# Designing a minibinder against V-type proton ATPase subunit E

The target is V-type proton ATPase subunit E from Clostridiaceae.

Target sequence: MNSIDSLKERLLSEDMKKASDIEQEARKKADEILEQANIKANQIVEEVKQKAEKDGKDRKERMIARAELESRNIILQAKQEAIDLILNEVINKINNMSKNEYSILINKMIINNVQTGEEEIVLSIRDKDRVSINLDEINKTLVAGGKRGLLRINPEYADIPSGFILRKSGLEINCTFEALIRGLRDELEAEVASVLF

Starting binder: MSEKELDKLLFRLIVLVVLELIPGLTESEVEEIVTAIAESLGLKAVDFKFKGDTVTVVLDDGDERTFPGKFIPDDN

Computed backbone of the complex, before any changes:
């Protein structure tokens, strides 16, 4: 082995050591990078899990609240329908009164709803042969009460389910049983609800 | 709810509507109308008690209902 070959071997040995040291330092840094990346990945996974659990809980709570509101609306609608059916039966019973009793009712309703005594009475077509109106007695009663005694019955009938209309100068007062019961609805609903519910 | 309970509810509501809408009925007119309402529902009114601004209707089973109103005494 000559002196040139010995120098070559020493230079190669030093380059291999430098390469080994560089490789070892690179592996150490790579291991540190992987460890930090794994720690961050675990933190992200945990954060995503917690967010998903919270979002899932919040969604469930909103779904339950919406279902409860919808259930209350269905029950409320059913109660309102039952009340409406009973109030319609009240109207039907009034409409099926005898001619004598119905006439008493209608004559009193006219007196009680007249404002001036100059109104025109428009009867329901359904009452054409059902009601007896004593117009002279009504007008006398109105005069005694300090009103005009000038009511007239319109020869034409209205297409209304029951009762009458009072008309003066383009102003109409709707005196159907449906309209009058609508004015009493809150009182009647309370009475029905106390028995049904 | 029994059919009898429904009939009594309808009786109360029909009488309430009639008496609220029509002030100034005579006592005889109230008795005639309320009796007819009761009969249409298979009920029987057996007594009427007018006191101040009320009428109490007594059914044949002893049940009583009181209604508000101003009534004109009969003129005899």

Every structure and binding outcome here is predicted by computation, and none is measured.

## Round 1: I22K

The starting binder is the first template, meaning the best design so far. Its loop residue I22 rests against the target's L105, K108 and M109. What does I22K do?

Predicted binding is sharply reduced, and the substitution is dropped. No reliable bound structure emerges, probably because lysine brings a positive charge next to K108 and two nonpolar side chains.

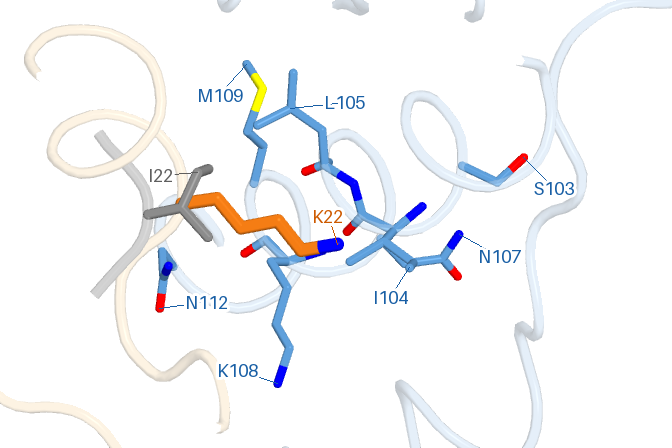
I22K laid onto the template's pose near target L105, K108 and M109, with the old side chain gray, the new one orange and target residues blue. These views use one predicted model apiece and draw its polar contacts as dashes; the discussion ignores those that don't recur across predictions.

## Round 2: L9M

In the binder's first helix, L9 touches target V195. How does L9M compare?

Predicted binding is essentially unchanged, so leucine stays. Methionine also reaches target I86 and L196, but extra contacts need not bring a gain.

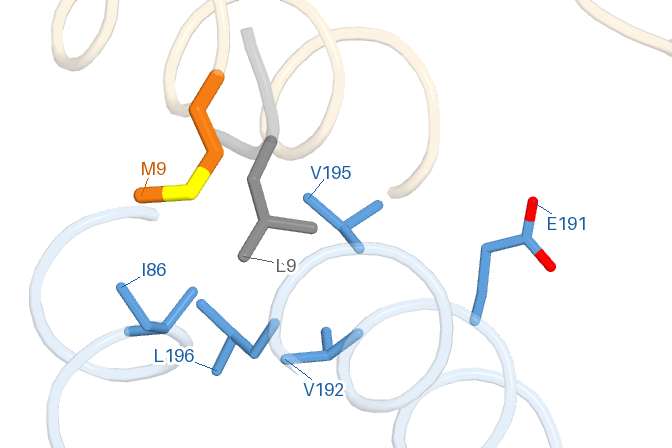
L9M with target I86, V195 and L196.

## Round 3: A36R

A36, in the binder's second helix, lies against target E101. What follows from A36R?

It is expected to reduce affinity and is set aside. Arginine forms a salt bridge with E101, but binder residues 21–23 lose contacts with target L184, M109 and N112. Accommodating the long side chain may shift the binder.

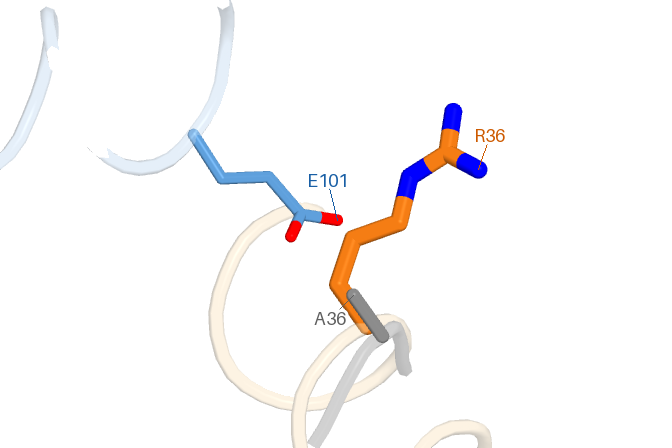
A36R with target E101.

## Round 4: R12K

The first helix's R12 forms a salt bridge with target E191. Does R12K make a difference?

The two designs are about level by the score, and arginine remains. Lysine preserves the bridge, suggesting that either positive side chain serves.

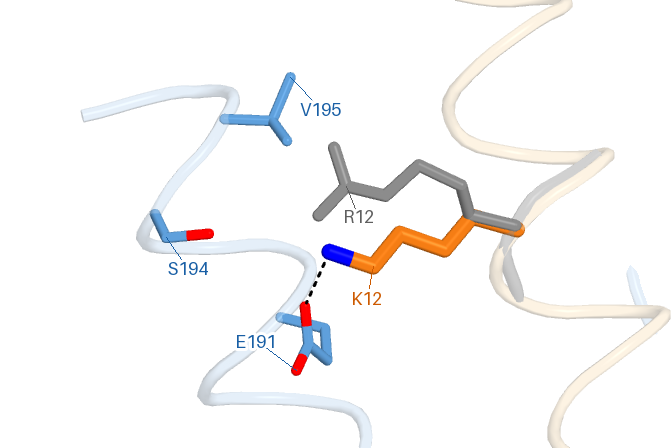
R12K with target E191, S194 and V195.

## Round 5: S40A+L41F

In the second helix, S40 grazes target K93 and L41 leans on it. How does S40A+L41F fare?

The pair is inferior by the score and is discarded. Its placement on the target is uncertain. The missing hydroxyl or the bulkier ring could be responsible.

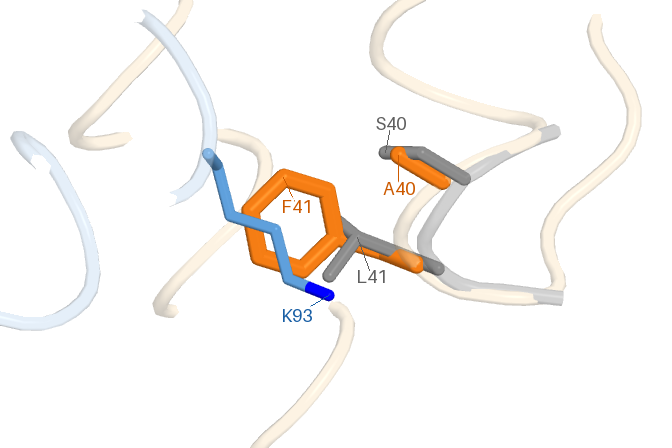
S40A+L41F laid onto the template's pose beside target K93.

## Round 6: I14L+V18A

On the first helix, I14 contacts target V90 and K93, while V18 meets target L105. What comes of I14L+V18A?

A large loss of affinity is predicted, so the template stands. The model cannot dock this variant convincingly. Alanine may leave a gap beside L105, though leucine's different branching could also matter.

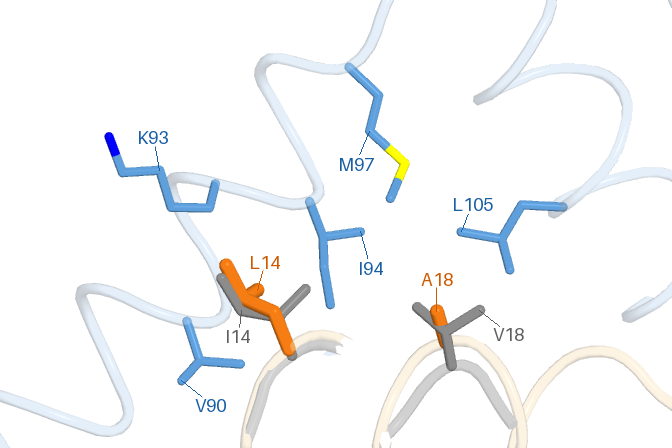
I14L+V18A laid onto the template's pose near target V90, K93 and L105.

## Round 7: E32D+L41K

The second helix's E32 hydrogen-bonds to target N100 and sits near the like-charged E101, while binder L41 contacts target K93. What is the effect of E32D+L41K?

This variant is far inferior by the score and goes no further. No dependable complex is predicted. Lysine may repel K93, and the shorter aspartate may miss N100 while retaining the negative charge.

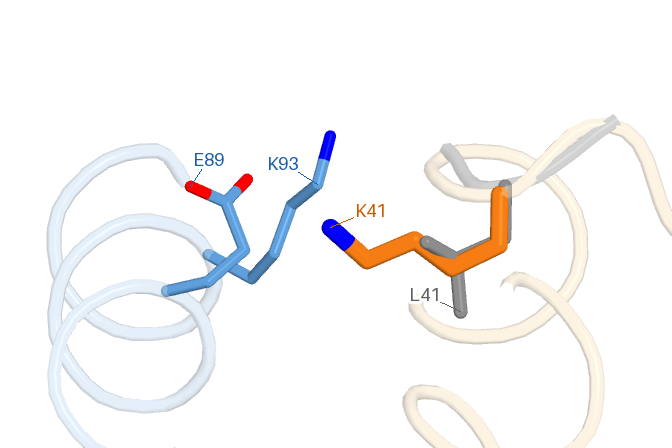
L41K laid onto the template's pose near target E89 and K93.

## Round 8: I33V

I33, in the second helix, sits against target I104. What happens when I33V removes one carbon?

The substitution is expected to enhance affinity, and it enters the template. Valine touches both I104 and L105 on the target, so the smaller side chain perhaps lets the helix settle closer.

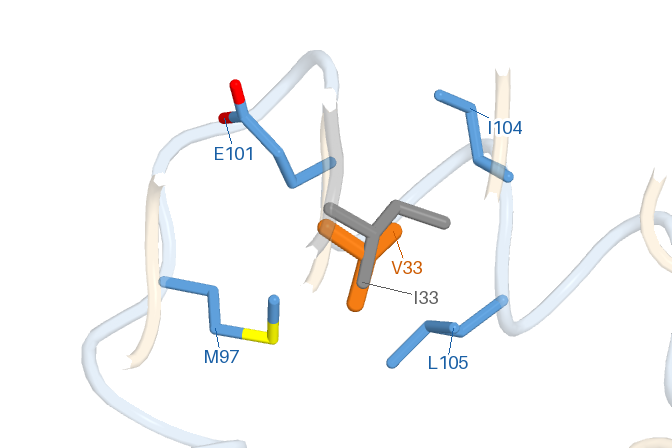
I33V with target M97, E101, I104 and L105.

## Round 9: L9I+V33M

The binder's L9 now touches target V195 and L196, and its V33 touches I104 and L105. Where does L9I+V33M lead?

Predicted binding is reduced, and neither substitution is kept. I9 loses L196, while M33 and its binder neighbor E32 both lose I104. Methionine may be too long here, but the two effects cannot be separated.

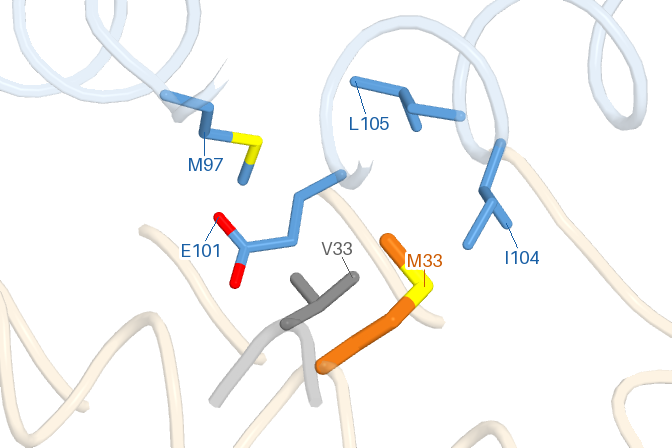
V33M with target M97, E101, I104 and L105.

## Round 10: V17W+L41F

The first helix's V17 nestles among target V90, I181 and L188, and binder L41 still meets target K93. What do the aromatic rings of V17W+L41F bring?

They are expected to reduce affinity greatly and are rejected. No trustworthy binding arrangement appears. Tryptophan plausibly overfills valine's space, although L41F also featured in round 5's predicted loss.

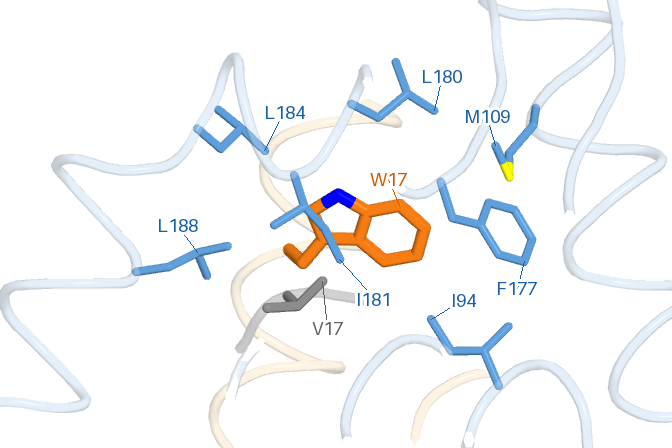
V17W laid onto the template's pose near target L180, I181, L184 and L188.

## Round 11: I14T+E32S

Binder I14 contacts target V90 and K93. Binder E32 hydrogen-bonds to target N100, touches I104 and lies near E101. How does I14T+E32S perform?

The pair is superior by the score and becomes part of the template. T14 touches target I94 instead, and S32 hydrogen-bonds to E101. Trading charge repulsion for a hydrogen bond is a plausible explanation, though threonine may contribute too.

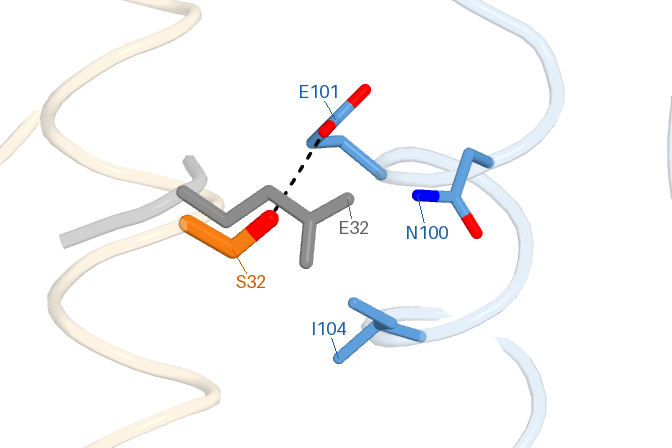
E32S with target N100, E101 and I104.

## Round 12: V18Y+S32D

Binder V18 now contacts target I94 and L105, and S32 has its hydrogen bond to target E101. What does V18Y+S32D change?

Predicted binding is reduced, leaving the template as it was. Y18 exchanges I94 for M97, D32 only brushes E101, and the binder's loop loses backbone hydrogen bonds to target K108 and N112. The ring may displace the loop, and aspartate may restore the repulsion.

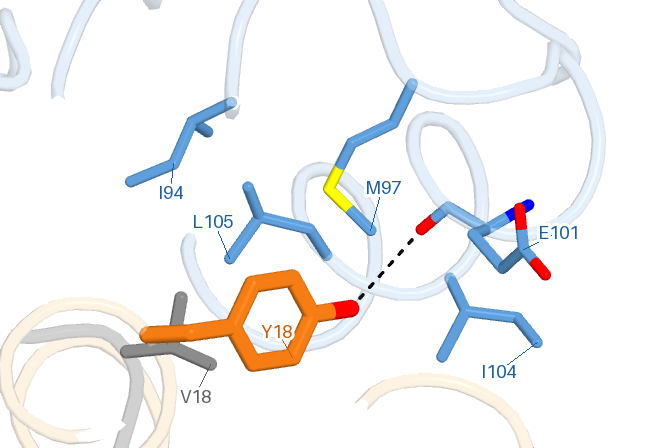
V18Y with target I94, M97, E101, I104 and L105.

## Round 13: L21A+I22T

L21 ends the first helix against target L180 and L184, and the loop's I22 contacts target L105, K108 and M109. What results from L21A+I22T?

Predicted binding is greatly improved, and both substitutions are carried forward. A21 takes over the M109 contact, while T22 retains L105 and K108. Binder L9 gains target E191 and V192, binder L25 gains I104, and binder E20 is no longer close to the like-charged E187. Smaller, uncharged side chains may let the whole binder seat better, though neither substitution is tested alone.

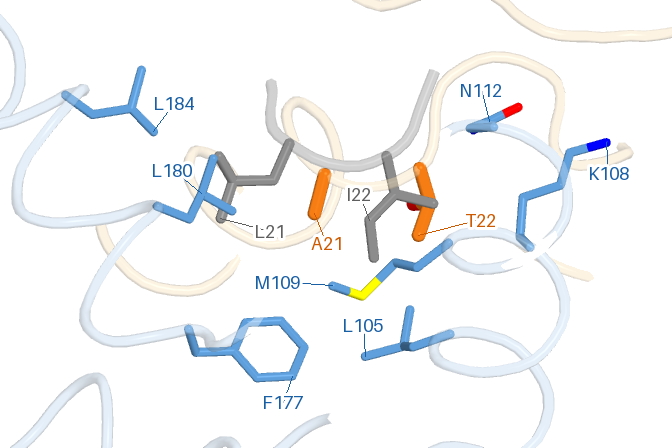
L21A+I22T with target L105, K108, M109, L180 and L184.

## Round 14: V18W+P23H

Binder V18 lies against target I94 and L105, and the backbone of loop residue P23 hydrogen-bonds to target N112. How does V18W+P23H turn out?

The pair is expected to reduce affinity and is not adopted. W18 contacts target M97, I104 and L105, while H23 only skims K108 and N112. Binder A21 picks up a backbone hydrogen bond to N112, but binder L25 and E29 lose I104, and S32 loses its bond to E101. Tryptophan may push the second helix away, or the loop may need proline's rigidity.

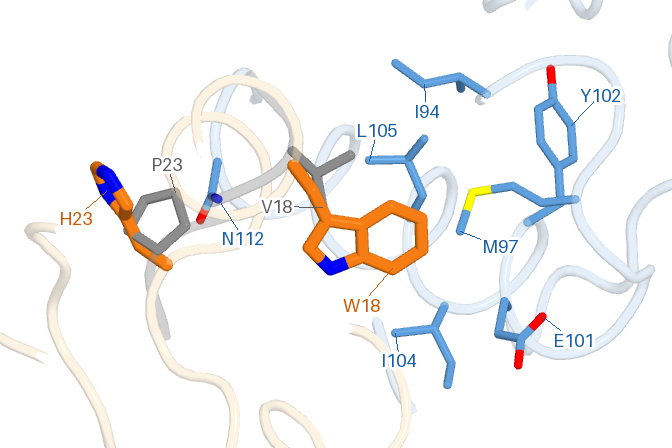
V18W+P23H with target I94, M97, I104, L105 and N112.

## Round 15: L13P

L13, within the first helix, contacts target V90, L188, E191 and V192. What does L13P do there?

Predicted binding is severely reduced, so leucine is retained. The model finds no credible way to place the variant. Proline lacks the backbone NH that a helix needs, so it likely distorts the helix while removing a well-connected side chain.

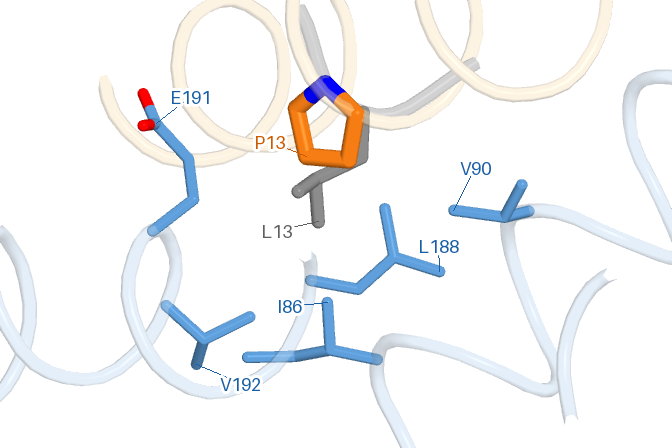
L13P laid onto the template's pose near target V90, L188, E191 and V192.

## What the predictions favor

The best design is that of round 13, carrying I14T+L21A+I22T+E32S+I33V. It is far superior to the start by the score, and its interface is modelled with confidence.

Final binder: MSEKELDKLLFRLTVLVVLEATPGLTESEVESVVTAIAESLGLKAVDFKFKGDTVTVVLDDGDERTFPGKFIPDDN

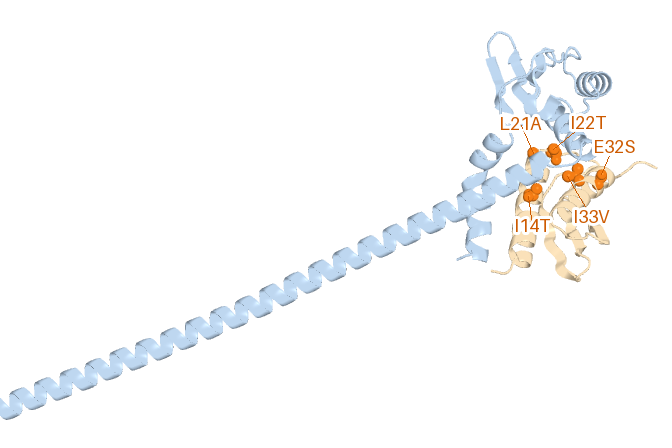
The final complex, with the target pale blue, the binder pale orange and side chains that differ from the start as orange spheres.

The predictions favor an intact first helix presenting aliphatic side chains to the target's largely nonpolar surface. Binder L9 and L13 cover the region around target V192, V17 meets L180, I181 and L188, and V18 meets I94 and L105. Arginine or lysine at binder position 12 pairs with target E191.

Elsewhere, compact and uncharged residues are favored: binder A21 and T22 together against target L105, K108 and M109, V33 against I104 and L105, and A36 beside E101. Binder S32, hydrogen-bonded to E101, is favored in combination with T14. The binder's loop backbone adds hydrogen bonds to target K108 and N112.

At binder positions, the predictions argue against proline at 13, lysine at 22 and arginine at 36. With less certainty, because these come only in pairs, they also disfavor aromatic rings at 17, 18 and 41, alanine at 18, aspartate at 32, methionine at 33 and lysine at 41.